Scientist: A tryptophan on a helix, beside a loop bearing alanine and glutamate, marks this site on a META domain-containing protein.

The target sequence is: MKTPFLIVVLVLFTLNGCNTANNADDIEGYYTGTFQRGEIISNVTLNLNGKNFSGESDIAKFPAICNGNFTILNDMVTFDNLCPWTAEFDWSLILSNEWHFTIDYNKLTLTNSIGDIYILTK

The starting minibinder, 74 residues long, is: SRVRRIRRRIRRLRRLLREVRRRIRSAKRRLAAARASGASAREQARLARELKQHQQHEQAIEAELQELRQELQQ

Here is the predicted structure of the unmutated complex.
């Protein structure tokens, strides 16, 4: 009776997963790009430095970025927006709460649960 | 005039309040569905935070409306 040993291949695939885990330092930078909700697109800037964010949009308050803090967990970034917003403003446009992010070299993409998208390049 | 400006703000806030209340109903449904389907605790907490933000916005609108109505009485 002979038993072939097909052992080596499984170990190599586990090593590829280790390089994708920590994006905290890769996310930092001064970004320019776009925000889109539905068919409306605005130009934006977003600075991510340390644990702080700040930014602007060329369409007033679409989106509303201003400034605050951010934290990262896995593939999610959470924004805590620290600016005072009046009741008359549409708070769904505030850069706040949880966003899924991907980084491809110098391109940062943020998406949220209602379909808003930031496409940002540093 | 001051009175016309206050009345315009009240009308805008009333329209926004209706939209925010629709968002609250939708957020409540999403959270309830997530709980019923056994979604992860993280997903349920995310949906709960979204609902809380809309509820806080509703409260801010209601407070501003009350202040504006009082201002019209002066």

How do they meet?

Colleague: All structures and binding outcomes here are computed, not measured. On binder helix 1, Arg9 and Arg12 form salt bridges with target Glu88, while Leu13 and Leu16 rest against it. Helix 2 runs past target Glu98, Trp91 and Ala87. Each step makes substitutions in the working design, meaning the best binder so far, and is compared with it.

Scientist: Binder Ala60, on helix 2, rests against target Trp91. Does Ala60Leu leave affinity intact?

Colleague: No, predicted affinity drops sharply, and no reliable bound arrangement emerges. Leucine probably needs more room than the space beside the tryptophan allows.

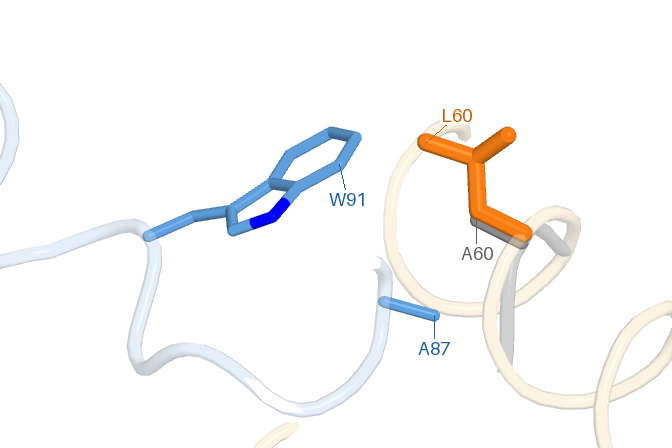
Ala60Leu overlaid on the earlier pose near target Ala87 and Trp91, with the old side chain gray, the new one orange and target residues blue. In every panel, a dashed line is a polar contact in that particular model; the text follows the consensus of the predictions, so the two can differ.

Scientist: Binder Arg12 pairs with target Glu88, Glu50 hydrogen-bonds to target Ser113, Ala60 meets target Trp91, and Glu64 grazes target Ala87. Does Arg12Gln+Glu50Arg+Ala60Glu+Glu64Asp leave binding unchanged?

Colleague: No, predicted binding goes far down, and the new contacts are uncertain. Losing a salt bridge or crowding the tryptophan could contribute, but neither is isolated.

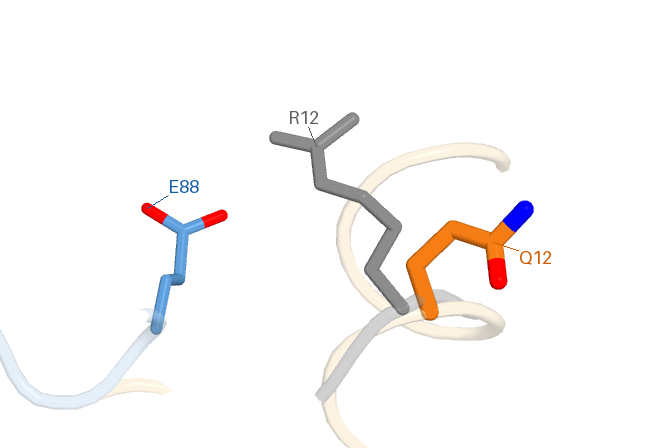
Arg12Gln overlaid on the earlier pose beside target Glu88.

Scientist: On helix 2, Arg42 touches target Leu73. Binder His57 hydrogen-bonds to the backbone of target Ala87 and Phe89 and lies against Asp90 and Trp91. Binder Glu58 and Glu62 lack lasting contacts. Does Arg42Gln+His57Phe+Glu58Lys+Glu62Gln bind more tightly than the working design?

Colleague: No, modelled binding is much weaker, without a dependable placement. The histidine's lost hydrogen bonds are one possible cause among several.

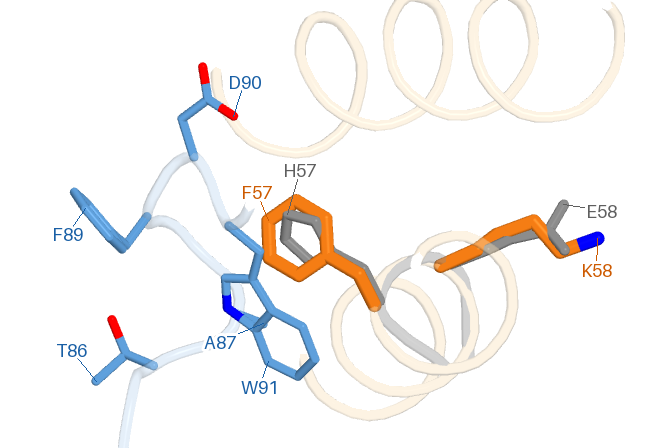
His57Phe+Glu58Lys overlaid on the earlier pose near target Ala87, Phe89 and Trp91.

Scientist: Binder Gln53 hydrogen-bonds to target Ser96 and Asn97. Arg12Met+Glu50Thr+Gln53Arg+His57Phe replaces it along with the partners of target Glu88, Ser113 and the loop backbone. Is binding tighter or looser?

Colleague: Much looser, by prediction, with no clear docking. Disturbing so many polar contacts together may leave little to orient the helices.

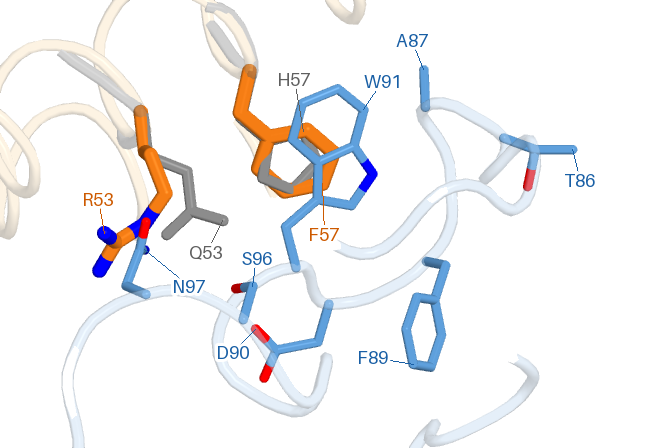
Gln53Arg+His57Phe overlaid on the earlier pose near target Ala87, Trp91, Ser96 and Asn97.

Scientist: Does His57Phe alone, replacing the ring that bonds to the target's loop backbone, weaken binding?

Colleague: Yes, the predicted loss is large, and the binder's position becomes uncertain. Phenylalanine is aromatic too, but it is larger and lacks ring nitrogens, so hydrogen bonding or fit probably matters here.

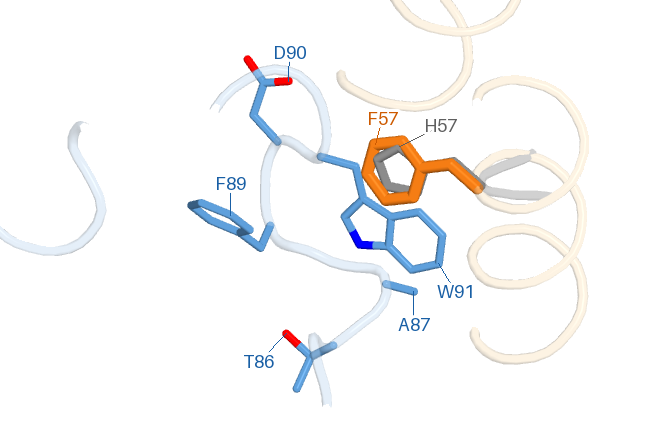
His57Phe overlaid on the earlier pose near target Ala87, Phe89, Asp90 and Trp91.

Scientist: Binder Val3 and Arg22 on helix 1, and Arg69 and Gln73 on helix 2, make no consistent target contact. Does Val3Ala+Arg22Phe+Arg69Glu+Gln73Ala leave affinity intact?

Colleague: No, predicted affinity actually increases greatly, and this becomes the working design. The new residues also stay off the target. Elsewhere, binder Gln53 gains a hydrogen bond to the target's Trp91 backbone, and Ala60 meets target Ala87. Binder Arg23 no longer sits near the like-charged target Arg37, while Leu13 loses target Ala87 and Glu50 loses target Ser113. The binder may settle better with less positive charge, but no single substitution can take the credit.

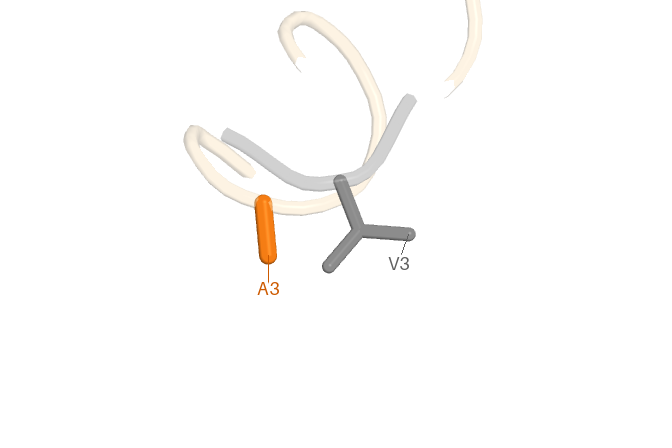
Val3Ala, with no target residue close enough to draw.

Scientist: Binder Arg42 now forms a salt bridge with target Glu98. His57 touches and hydrogen-bonds to both target Trp91 and Ala87, the latter through its backbone. Binder Ala45 and Ala63 have no regular partners. Does Arg42Glu+Ala45Arg+His57Gln+Ala63Glu leave binding unchanged?

Colleague: No, computed binding falls steeply, leaving no trustworthy complex. Charge reversal near target Glu98 and loss of the histidine ring are both plausible causes.

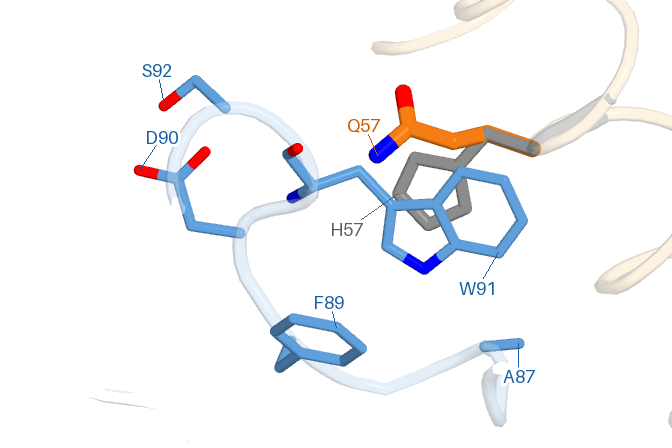
His57Gln overlaid on the earlier pose near target Ala87, Phe89 and Trp91.

Scientist: Binder Gln56, on helix 2, lies against target Trp91. Does Gln56Phe bind more tightly?

Colleague: No, predicted binding is far weaker, and the docking is doubtful. Aromatic rings can stack, but a rigid phenylalanine may not fit where flexible glutamine does.

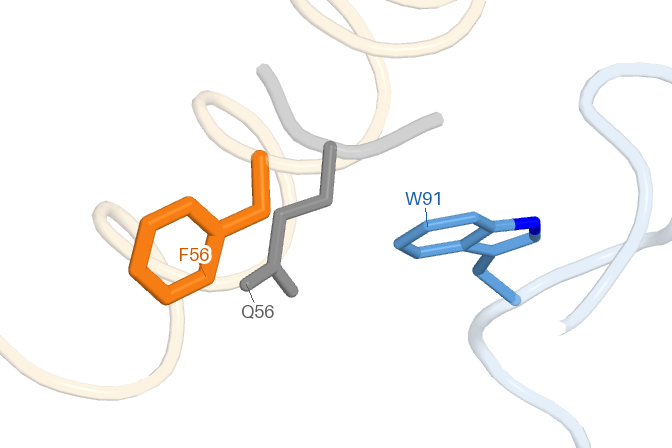
Gln56Phe beside target Trp91.

Scientist: Binder Ile61, also on helix 2, presses against target Ala87. Does Ile61Thr bind more tightly or more loosely?

Colleague: More tightly, by prediction, so it joins the working design. Threonine only brushes Ala87, while binder Leu16 gains contact with that alanine and binder Ala60 loses it. The smaller side chain may let the loop settle toward helix 1.

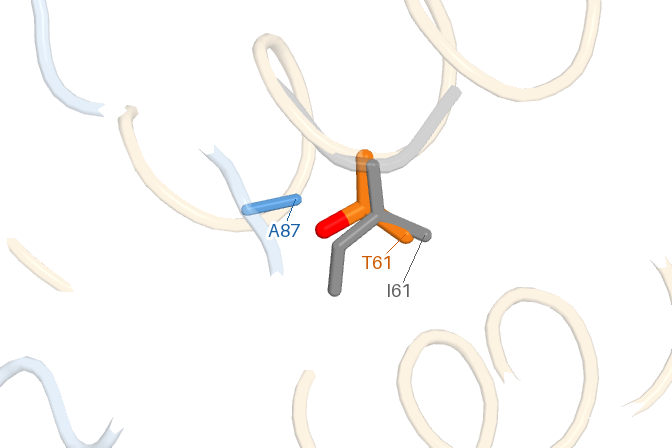
Ile61Thr beside target Ala87.

Scientist: Binder Arg12 and Leu13 contact target Glu88, and Ala60 meets target Trp91. Binder Glu64 now touches target Ala87 and hydrogen-bonds to its backbone, near the like-charged Glu88. Does Arg12Pro+Leu13Phe+Ala60Gln+Glu64Leu weaken binding?

Colleague: Yes, severely in the prediction, with no settled arrangement. Proline may disrupt helix 1, position 60 may again be crowded, and leucine cannot supply the side-chain hydrogen bond.

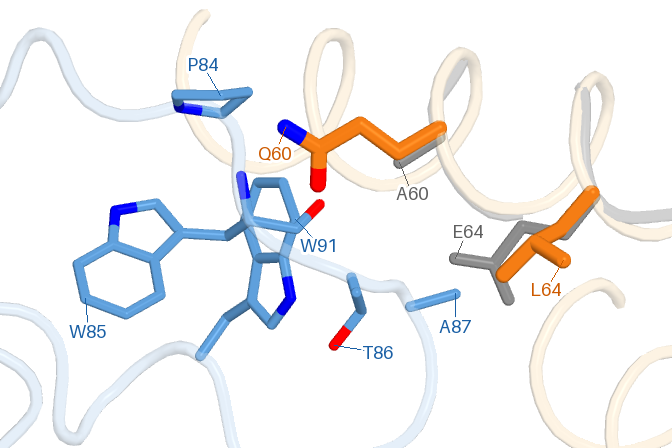
Ala60Gln+Glu64Leu overlaid on the earlier pose near target Trp85, Thr86, Ala87 and Trp91.

Scientist: Binder Arg5, early in helix 1, has no stable target partner. Does Arg5Glu leave affinity intact?

Colleague: Yes, predicted affinity is about the same. Glutamate finds no partner either, which probably explains why the reversal is tolerated. The working design keeps arginine.

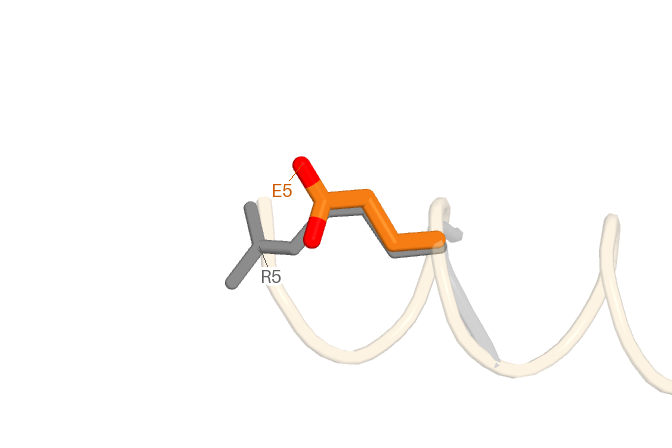
Arg5Glu, with no target residue near enough to show.

Scientist: Binder Arg42 now only skims target Leu73 and Glu98. Gln53 bonds to target Ser96 and the Trp91 backbone, Gln56 touches that tryptophan, and Glu64 holds target Ala87. Does Arg42Trp+Gln53His+Gln56Leu+Glu64Tyr leave binding unchanged?

Colleague: No, expected binding goes down greatly, and the contacts cannot be assigned reliably. The new rings may fail to reproduce the hydrogen bonds of flexible side chains.

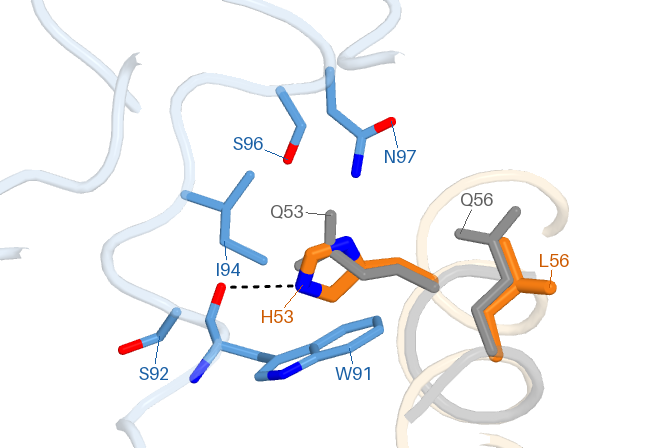
Gln53His+Gln56Leu near target Trp91, Ser96 and Asn97.

Scientist: Binder Arg49, on helix 2, lies against target Thr78 and forms a salt bridge with Glu98. Arg42His+Arg49Ser+His57Val+Glu64Tyr replaces it, the lightly touching Arg42, and both partners of the target's Ala87 backbone. Does it bind more tightly?

Colleague: No, modelled binding is much weaker, with no convincing placement. Serine cannot keep the salt bridge, nor valine the hydrogen bonds, so several losses probably combine.

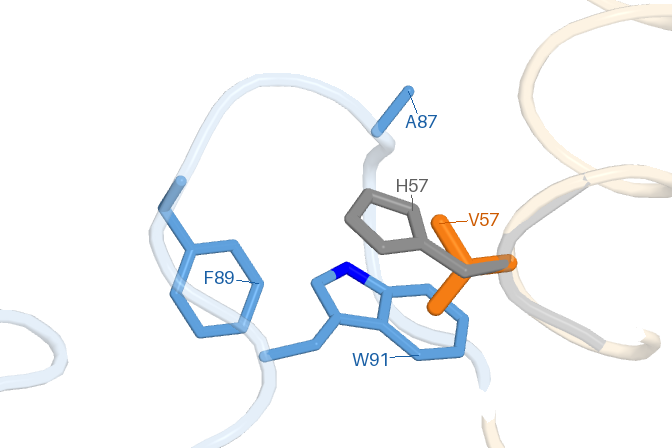
His57Val overlaid on the earlier pose near target Ala87, Phe89 and Trp91.

Scientist: Arg12Ser+Gln53Val+His57Tyr+Glu64Met changes the binder's polar links to target Glu88, Ser96, Trp91 and Ala87. Is binding tighter or looser?

Colleague: Far looser, as computed, and the geometry is unresolved. Tyrosine may be too long for the histidine's place, while the other substitutions remove charged or hydrogen-bonding groups.

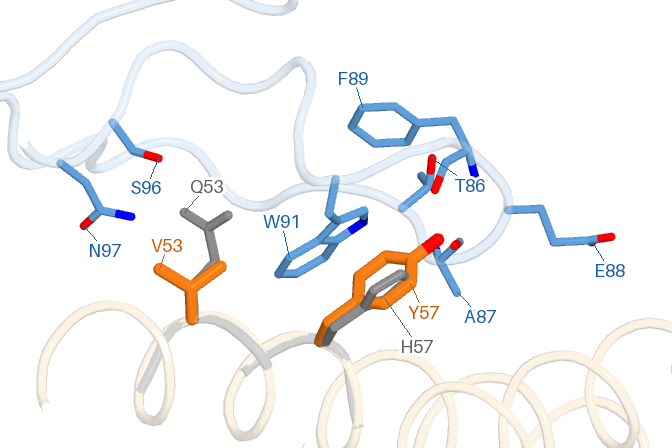
Gln53Val+His57Tyr overlaid on the earlier pose near target Ala87, Trp91 and Ser96.

Scientist: Binder His57 still touches and bonds to target Ala87 and Trp91. Does His57Gln alone weaken binding?

Colleague: Yes, predicted binding is far weaker. Glutamine keeps the Ala87 backbone bond and touches Trp91, but loses the hydrogen bond to Trp91 and the packing against Ala87. Binder Ala60 regains contact with that alanine. Alongside His57Phe, this suggests the site favors a compact ring and hydrogen bonding together.

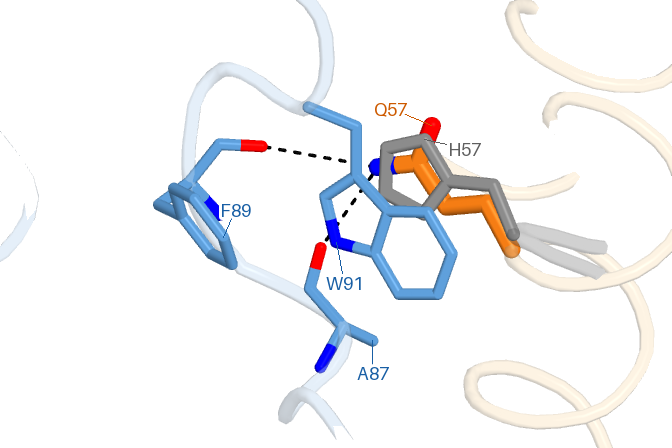
His57Gln near target Ala87, Phe89 and Trp91.

Scientist: Binder Arg12 and Arg49 pair with target Glu88 and Glu98, while binder Gln56 and Glu64 meet target Trp91 and Ala87. Does Arg12His+Arg49Asn+Gln56Ile+Glu64Met leave affinity intact?

Colleague: No, predicted affinity drops a long way, without a credible bound structure. Giving up salt bridges on both helices could explain it, though the other substitutions may contribute.

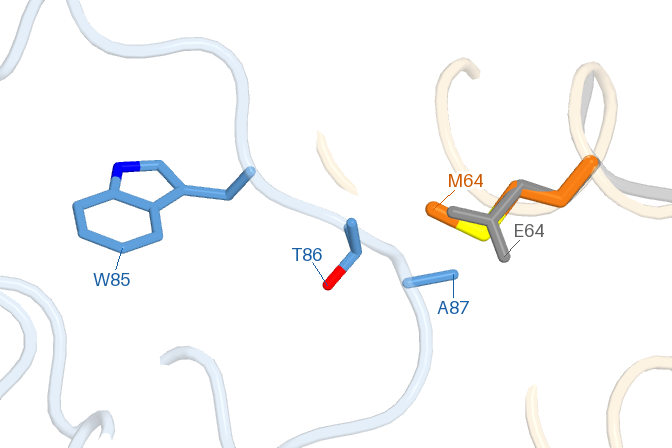
Glu64Met overlaid on the earlier pose near target Trp85, Thr86 and Ala87.

Scientist: Binder Leu16 rests against target Ala87 and Glu88, and Arg42 grazes target Leu73 and Glu98. Binder Ala39, in the loop, and Ala63 lack persistent contacts. Does Leu16Gln+Ala39Ser+Arg42Glu+Ala63Glu leave binding unchanged?

Colleague: No, modelled binding falls sharply. Binder Gln16 trades packing for a hydrogen bond to the target's Ala87 backbone, Glu42 brushes target Leu73, and the other two remain unengaged. Lost nonpolar contact, or added negative charge near an acidic site, may outweigh the new bond.

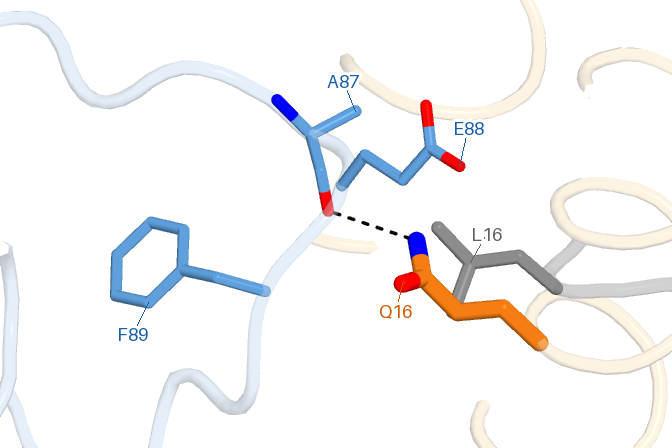
Leu16Gln near target Ala87, Glu88 and Phe89.

Scientist: Binder Phe22 has no lasting contact, Gln53 and His57 bond around target Trp91, and Thr61 skims target Ala87. Does Phe22Arg+Gln53Arg+His57Glu+Thr61Val bind more tightly?

Colleague: No, predicted binding is much weaker, and its geometry is uncertain. Disrupting the hydrogen bonds around the tryptophan is a likely cause, though the substitutions cannot be separated.

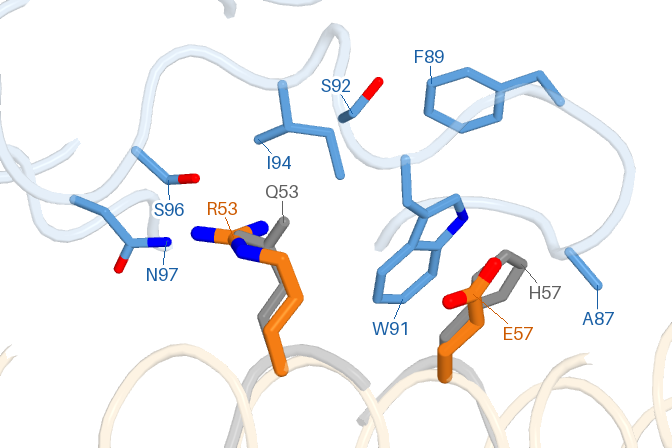
Gln53Arg+His57Glu overlaid on the earlier pose near target Ala87, Trp91, Ser96 and Asn97.

Scientist: Which design comes out best overall?

Colleague: The one carrying Val3Ala+Arg22Phe+Ile61Thr+Arg69Glu+Gln73Ala. It has a confidently modelled interface and is predicted to bind far better than the start.

Its sequence is: SRARRIRRRIRRLRRLLREVRFRIRSAKRRLAAARASGASAREQARLARELKQHQQHEQATEAELQELEQELAQ

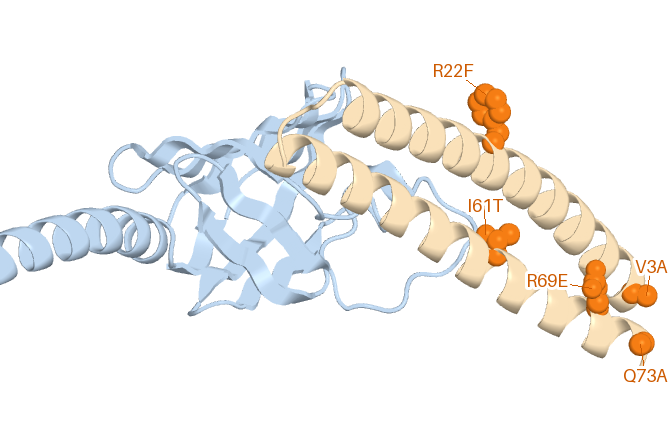
The final complex, with the target pale blue, the binder pale orange and side chains that differ from the start as orange spheres.

Scientist: What does this target want from a binder?

Colleague: The predictions favor a close, partly polar fit around target Trp91 and Ala87. Binder His57 has the clearest support, since neither phenylalanine nor glutamine replaces it. Beside the tryptophan, they favor small Ala60 over leucine and flexible Gln56 over phenylalanine. Near the alanine, Thr61 does better than isoleucine.

The favored interface also sets binder Arg9 and Arg12 against target Glu88, with Leu13 and Leu16 supplying nonpolar packing, and binder Arg46 and Arg49 against target Glu98. Binder Gln53 and Glu64 add hydrogen bonds to the target backbone. These roles are less certain, because none of these positions is changed alone.

The predictions argue against adding bulk beside the tryptophan or stripping several polar contacts at once. They also give reason to explore positions outside the interface, where one group of substitutions brings a large computed gain.